# Reshaping a minibinder's interface with a DUF433 protein

The target was a bacterial protein containing a DUF433 domain. Its binding site spanned helices and loops in the first half of the chain, together with the C-terminal helices and tail. The binder was an 82-residue minibinder with four helices.

Target sequence: MRTETATHIWLDDRGVAWIDETNVKVTEVVLDKLAHGSSPEEIHFQYPHLSLSQIYAALAYYHDHQVDLDAQIERGARDYQSLKSQAGETPLQKRLRAMGKLP

Starting binder sequence: SKKLSKEEVLQIAKEVVEDFPQFGYPGESYRYEYKRFLKAVEKKDPAAKKILKRLLKAYFLAEGLSKEQADKNAEEIVNLWQ

Backbone model:
Amino acid sequence: MRTETATHIWLDDRGVAWIDETNVKVTEVVLDKLAHGSSPEEIHFQYPHLSLSQIYAALAYYHDHQVDLDAQIERGARDYQSLKSQAGETPLQKRLRAMGKLP
Amino acid sequence: SKKLSKEEVLQIAKEVVEDFPQFGYPGESYRYEYKRFLKAVEKKDPAAKKILKRLLKAYFLAEGLSKEQADKNAEEIVNLWQ
């Protein structure tokens, strides 16, 4: 008989993966790593409310469920673009366009 | 090229945090980065530029820029800060 140990990761009723009681999703950790190439230690420095154990568990969960989590990340990006297309230009967008940093 | 003042950089970072919450990139993590950015500016910590770049790059990715263009644009803005 095997005894399970705590994994830090749980799924809500919509299938979203959360890290313990931190209010941080697994996808948030993954996005940081994908965007910046951050090591787990650097992620820990940026987000000191996450332990190294929690960060490693989130990354391990991502790799075990990569197709599903990649789809969730892509959907989030599409939802943002949809909301942005319905909204007027924000002050930041105007500033960044004036600087030549957005189309 | 025009340089950015401390006040302009603080305003840019604030606007990123105000615009960003609806993206799913989101959650609590960028608020922690913003708080750490503010502390780094107050303490004149050189990490402030690294944190600002990270906030800007995440924003540009959410706007649909490629990874390479988001990195370049974020770096260019940070390099204007004196």

All structures and binding outcomes described here were computed, not measured. Each mutant was built on the incumbent, the best design up to that point, and compared with it.

## Helices 2 and 3 at the target's Glu28 to Tyr47 surface

Modeling suggested that, upon R36A+R54L+A62L, the binder lost affinity for the target, so the starting design stayed. In binder helix 2, Ala36 scarcely reached the target's Gln46, where arginine had rested. In helix 3, Leu54 kept contact with target His36 but gave up Gln46 and a salt bridge to Asp32, while the binder's Leu62 added contact with target Ala77. The lost charge pair was a plausible cause, though no mutation was tested alone.

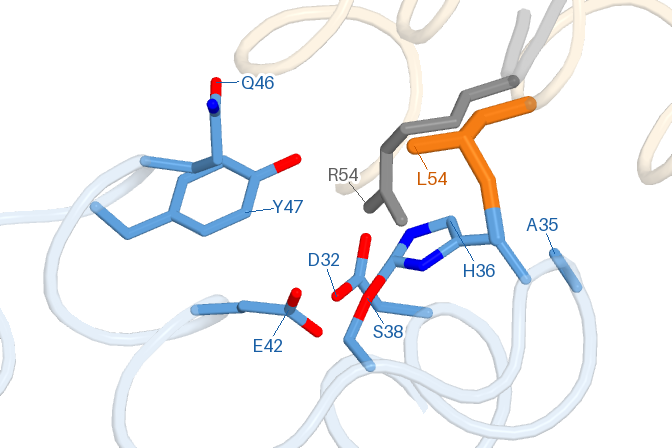
R54L near target Asp32, His36 and Gln46, with the old side chain in gray, the new one in orange and target residues in blue. Throughout, dashed lines are the polar contacts of just the one model drawn; some don't hold up in repeat predictions, and the text doesn't count them.

The modeled complex suggested that S29D, in helix 2, loosened binding, and it was dropped. The binder's Ser29 had hydrogen-bonded to target Glu28 and leaned against Tyr47, whereas aspartate held no lasting contact. Its negative charge was probably unwelcome beside that glutamate.

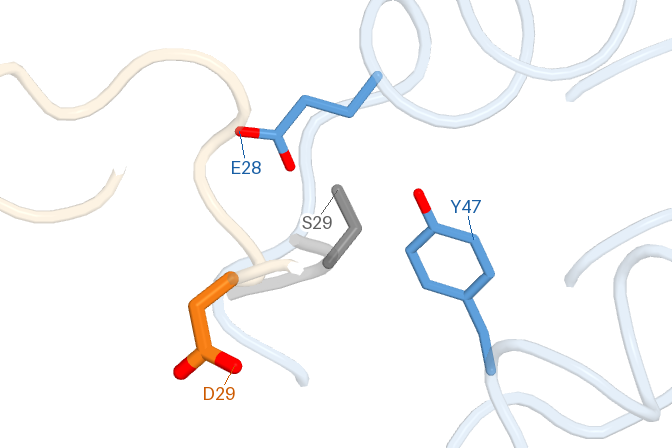
S29D beside target Glu28 and Tyr47.

With S29L instead, binding was predicted to improve, and this mutant became the incumbent. Leucine kept the backbone hydrogen bond to target Glu28 and nestled among Val24, Glu28, Val29 and Tyr47. This largely nonpolar patch apparently rewarded a hydrophobic side chain more than serine's hydroxyl.

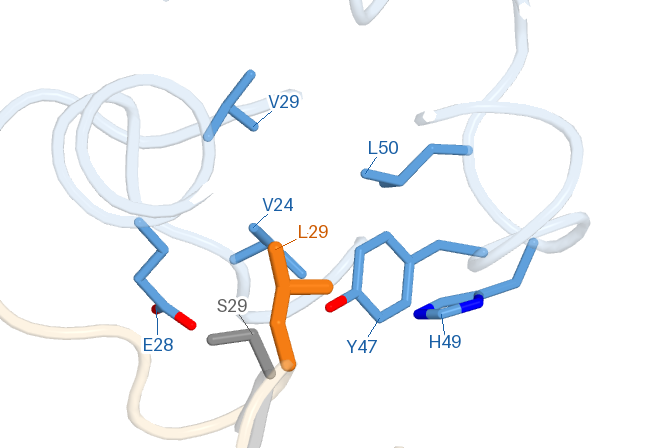
S29L among target Val24, Glu28, Val29 and Tyr47.

## The binder's first loop and helix 4

For Y25F, the computed consequence for complex formation was no real difference, and the incumbent stayed. Tyr25, in the loop after binder helix 1, had touched target Leu31, while phenylalanine found no regular partner. The Leu31 contact therefore seemed dispensable.

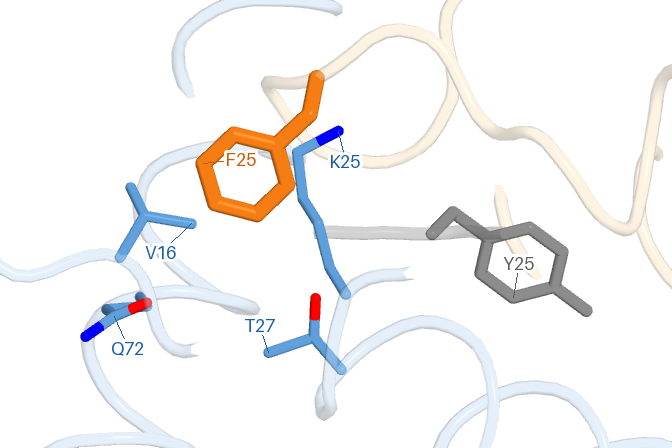
Y25F, with the old binder laid onto the new pose, near target Val16, Lys25, Thr27 and Gln72.

Modeling suggested that the binder roughly retained its affinity upon P26I, which was not kept. Proline, in the same loop, had only grazed target Glu28, and isoleucine made no persistent contact. Extra hydrophobic surface is unlikely to help without something to bury it against.

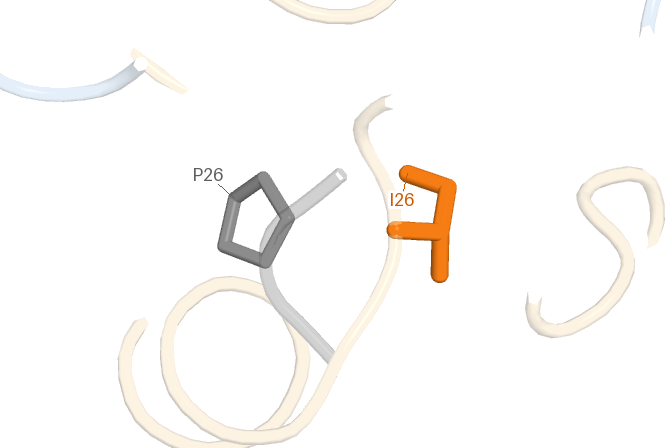
P26I, with the old binder laid onto the new pose and no target residue close enough to draw.

In the modeled complex, K67E left binding about level with the incumbent, which remained in place. Lys67, in binder helix 4, had donated a hydrogen bond to the backbone of target Leu34. Glutamate lost that bond at no evident cost, suggesting that it had contributed little.

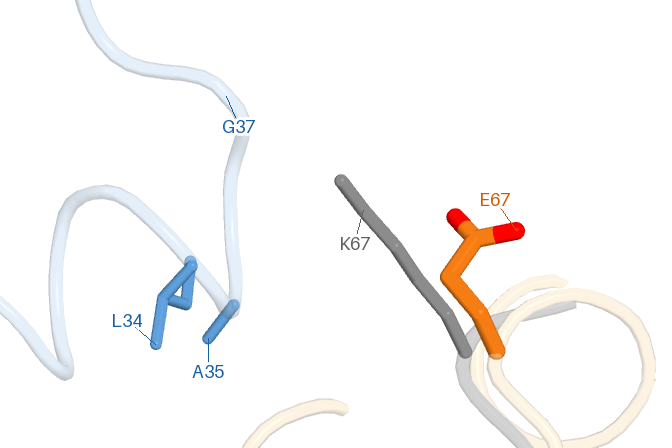
K67E near target Leu34, Ala35 and Gly37.

## Around the target's Tyr47 and C-terminal segment

Making E33L was expected to improve binding, and the mutation joined S29L in the incumbent. Glu33, in binder helix 2, had touched and hydrogen-bonded to target Tyr47, and in the starting design it had sat near the like-charged target Asp32. Leucine kept the Tyr47 contact without the charge, which probably suited this environment better. Elsewhere, binder Asp19 gained a salt bridge to target Lys84, and binder Arg54 a hydrogen bond to target Ser38.

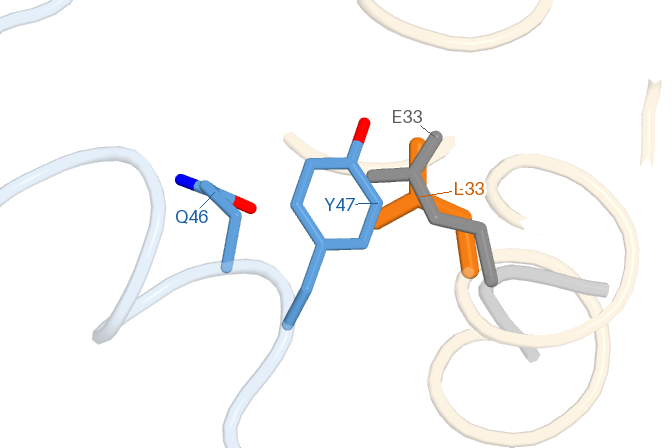
E33L beside target Gln46 and Tyr47.

The predicted consequence of Q11E, in helix 1, was little change in binding, so it was set aside. Both glutamine and glutamate merely brushed target Arg95. Placing opposite charges near each other did not produce a salt bridge in this mutant.

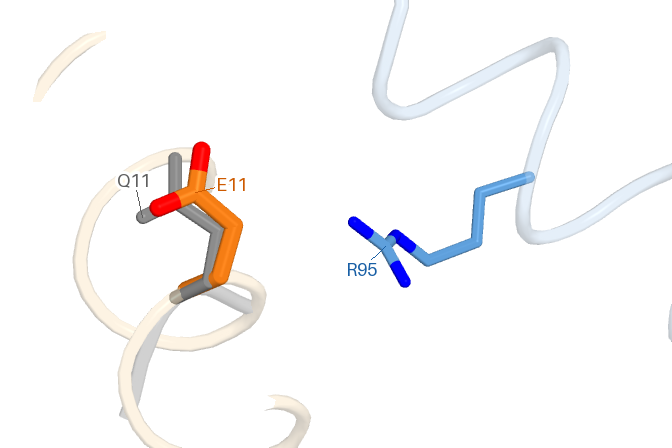
Q11E near target Arg95.

Upon D19E+L29S+L33E, modeling suggested a loss of affinity, and the incumbent held. Glu19, in binder helix 1, preserved the salt bridge to target Lys84 and added a hydrogen bond to Thr90. However, binder Ser29 retained only target Tyr47, and binder Glu33 shifted from that ring to target Gln46. Removing both leucines probably outweighed anything the longer acid offered.

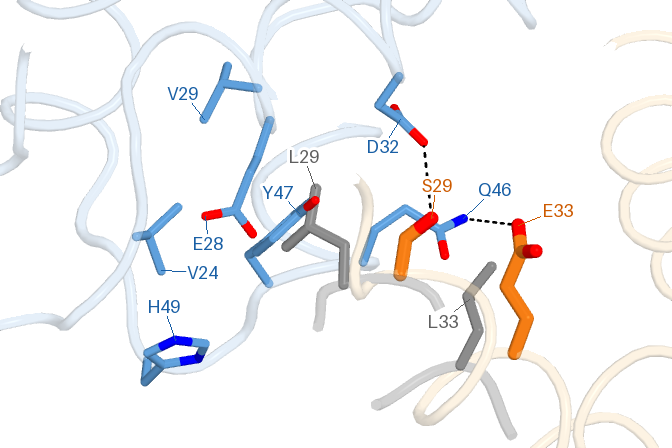
L29S+L33E near target Val24, Glu28, Val29, Gln46 and Tyr47.

The modeled complex indicated looser binding with N73D, which was discarded. Asn73, in binder helix 4, had hydrogen-bonded to the backbone of target Lys101. Aspartate stayed against that lysine but lost the bond, plausibly because a carboxylate lacks the amide's hydrogen donor. Binder Glu63 also lost its contacts with target Gln93 and Leu102.

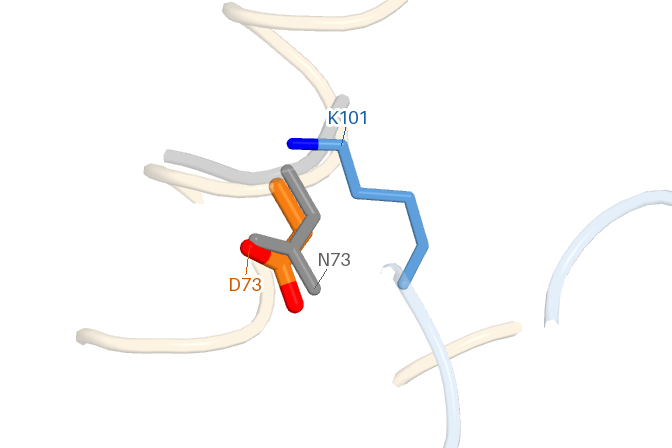
N73D beside target Lys101.

Had E15V been made, binding was predicted to be severely compromised, so the incumbent kept its glutamate. Both side chains lay against target Leu92 from helix 1, and this local contact did not explain the drop. Along the helix, however, binder Ile12, Val16 and Asp19 lost their respective interactions with target Arg95, Leu92 and Lys84, while binder Glu8 picked up Arg95. Valine, a relatively poor helix former, may have altered how the helix sat.

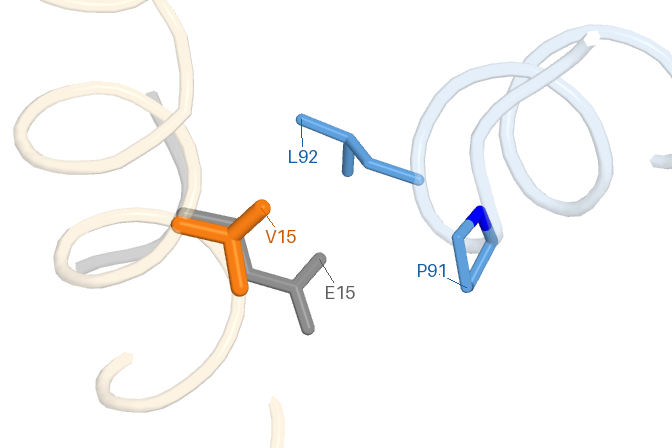
E15V near target Pro91 and Leu92.

## The start of binder helix 2

L29I made essentially no difference to computed complex formation, and leucine stayed. Isoleucine lost target Val29 but still met Val24, Glu28 and Tyr47 and kept the backbone hydrogen bond. The patch seemed to accept either branching pattern in a nonpolar side chain of this size.

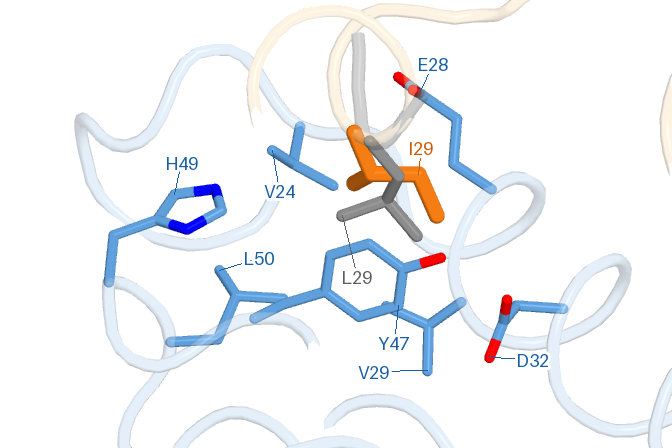
L29I among target Val24, Glu28, Val29 and Tyr47.

Modeling suggested that, upon L29S alone, the binder lost much of its affinity, and the reversion was rejected. Serine recovered its side-chain hydrogen bond to target Glu28 but abandoned Val24 and Val29, again pointing to the value of nonpolar burial. The predicted loss was larger than for D19E+L29S+L33E, a reminder that a mutation's apparent cost can depend on what accompanies it.

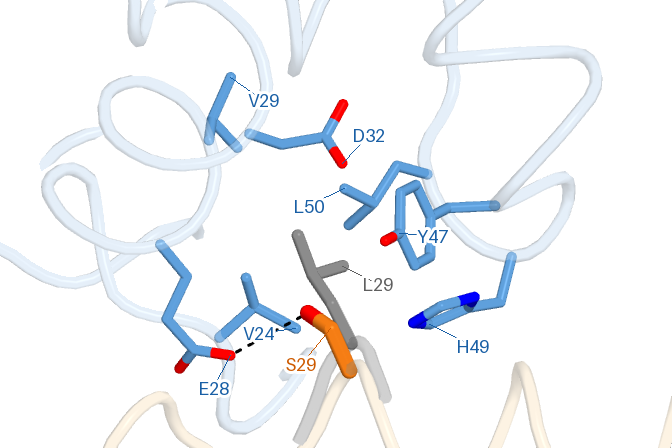
L29S among target Val24, Glu28, Val29 and Tyr47.

The modeled complex suggested that Y30F greatly loosened binding, leaving the incumbent unchanged. Binder Tyr30 had only skimmed target Asp32 and Tyr47, and phenylalanine made no stable contact. So small a local change did not account for the result. The hydroxyl may have supported the binding pose indirectly, since binder Phe23 also came away from target Tyr80 and Leu83.

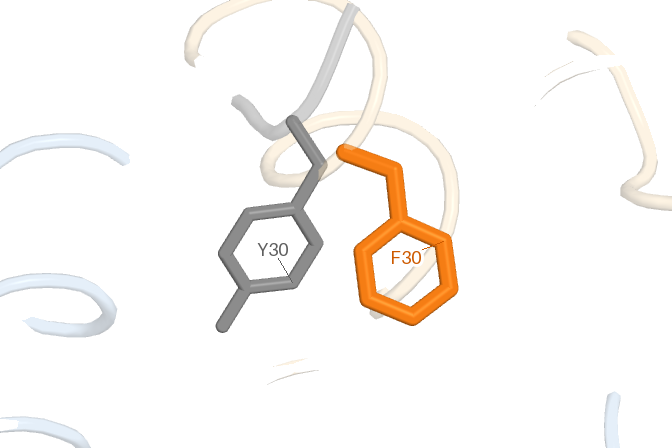
Y30F, with the old binder superimposed on the new pose and no target residue near enough to show.

## Helix 3 and the surrounding contacts

The computed consequence of Y59S was a loss in binding, and tyrosine was retained. From binder helix 3, Tyr59 had hydrogen-bonded to target Lys84 while covering Leu92 and Leu96. Serine hardly reached Leu92 and was presumably too short for either role.

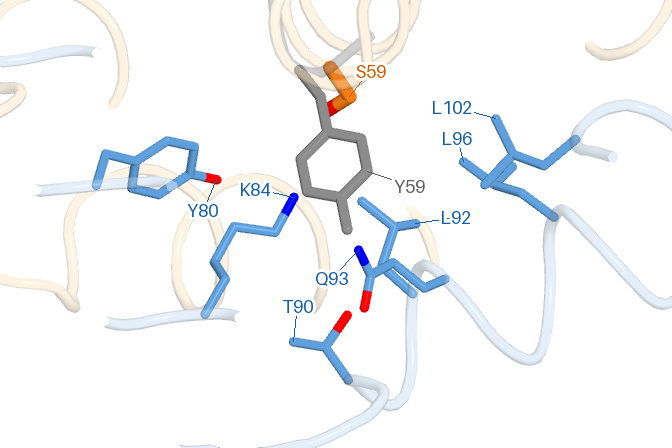
Y59S near target Lys84, Leu92 and Leu96.

Modeling suggested that, upon Q11E+V16I+F60L, the binder gained affinity, and all three mutations entered the incumbent. This time binder Glu11 formed a salt bridge to target Arg95. Ile16 in helix 1 touched target Leu92 more lightly than valine had, and Leu60 in helix 3 largely withdrew from target Leu96, Lys101 and Leu102. Meanwhile, binder Glu63, Leu65 and Ile77 settled against target Lys84, Pro103 and Met99, respectively. The smaller residue at 60 may have let the target's tail fit differently, but no single mutation could be credited, and Q11E alone had been neutral.

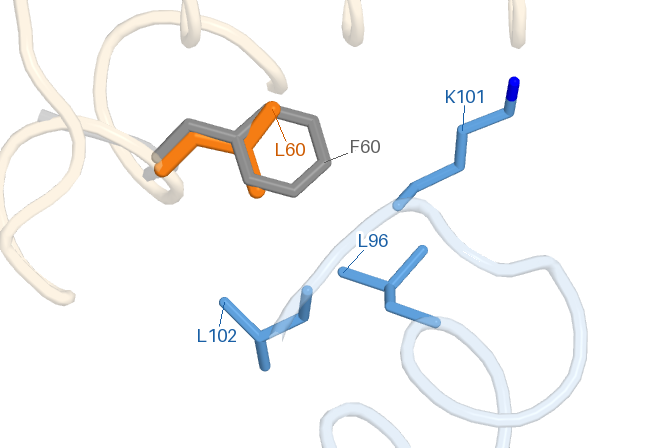
F60L near target Leu96, Lys101 and Leu102.

In the modeled complex, G27F+L61I+L80Q did not appreciably change binding and was not adopted. Phe27 in the binder's first loop remained at the fringe of target Glu28, and Ile61 in helix 3 met target Ala35 as leucine had. Gln80 in helix 4 stayed marginal to target Met99 and also brushed Lys101. Swapping peripheral residues while conserving the Ala35 contact apparently mattered little.

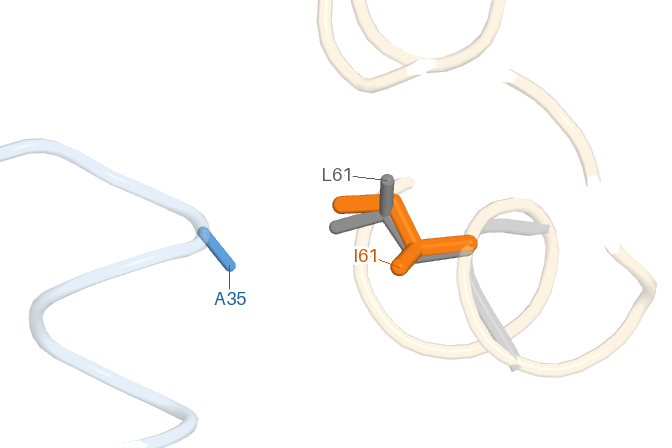
L61I beside target Ala35.

With E11Q+I16M+R54T, binding was expected to be badly compromised, and the incumbent stood. Binder Met16 made fuller contact with target Leu92, but binder Gln11 lost the salt bridge to target Arg95. Thr54 in helix 3 kept target His36 while losing Asp32, Ser38 and Gln46. Both mutants lacking the binder's Arg54 thus fared worse, hinting that its reach and charge mattered, although neither isolated it.

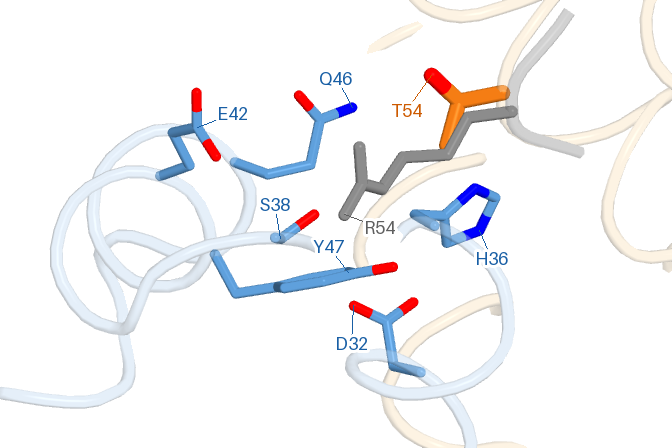
R54T near target Asp32, His36, Ser38 and Gln46.

For Y32R+L33G+E63K, the predicted consequence was a large loss in binding, and the mutant was rejected. In binder helix 2, Arg32 kept target His49 but lost Tyr47 and Pro48, while Gly33 had no side chain to cover that tyrosine. In helix 3, Lys63 gained a hydrogen bond to target Tyr80 but forfeited the one to Gln93 and the salt bridge to Lys84. Lost packing, a more flexible helix and charge reversal could each have contributed.

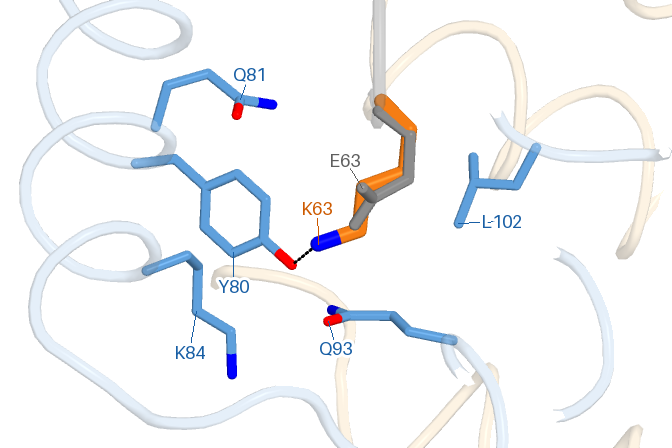
E63K near target Tyr80, Lys84, Gln93 and Leu102.

## The interface as a whole

The best design carried Q11E+V16I+S29L+E33L+F60L. It was predicted to bind far better than the starting design, and its interface was modeled with confidence.

Final binder sequence: SKKLSKEEVLEIAKEIVEDFPQFGYPGELYRYLYKRFLKAVEKKDPAAKKILKRLLKAYLLAEGLSKEQADKNAEEIVNLWQ

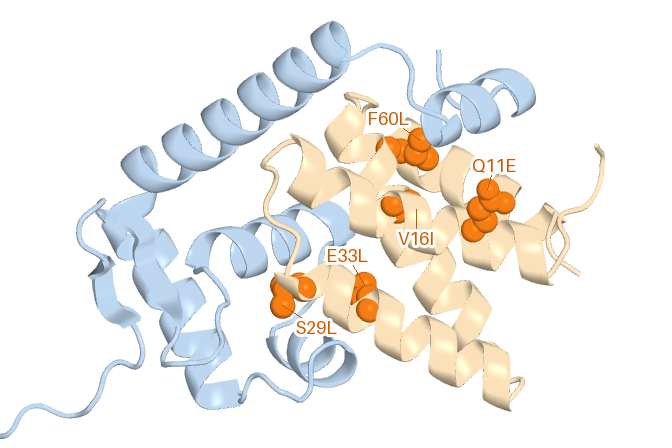
The whole final complex, with the target in pale blue, the binder in pale orange and side chains that differ from the start as orange spheres.

The predictions most clearly favored nonpolar side chains from binder helix 2 against the target's Val24, Val29 and Tyr47: leucine or isoleucine at position 29, and leucine at 33. Toward the target's C-terminal segment, they favored binder Tyr59, which combined packing with a hydrogen bond, and binder Asn73, which could donate a hydrogen bond to the backbone. They also favored keeping the binder's Glu15 and Tyr30, for reasons that direct contacts left unclear.

Combined mutants gave less certain support to an aromatic residue at binder position 32 and to complementary charges, with binder Arg54, Glu63 and Glu11 facing target Asp32, Lys84 and Arg95, respectively. Binder positions 25, 26 and 67 tolerated the substitutions tried. The predictions argued against serine or aspartate at 29, glutamate at 33, valine at 15, phenylalanine at 30, serine at 59 and aspartate at 73.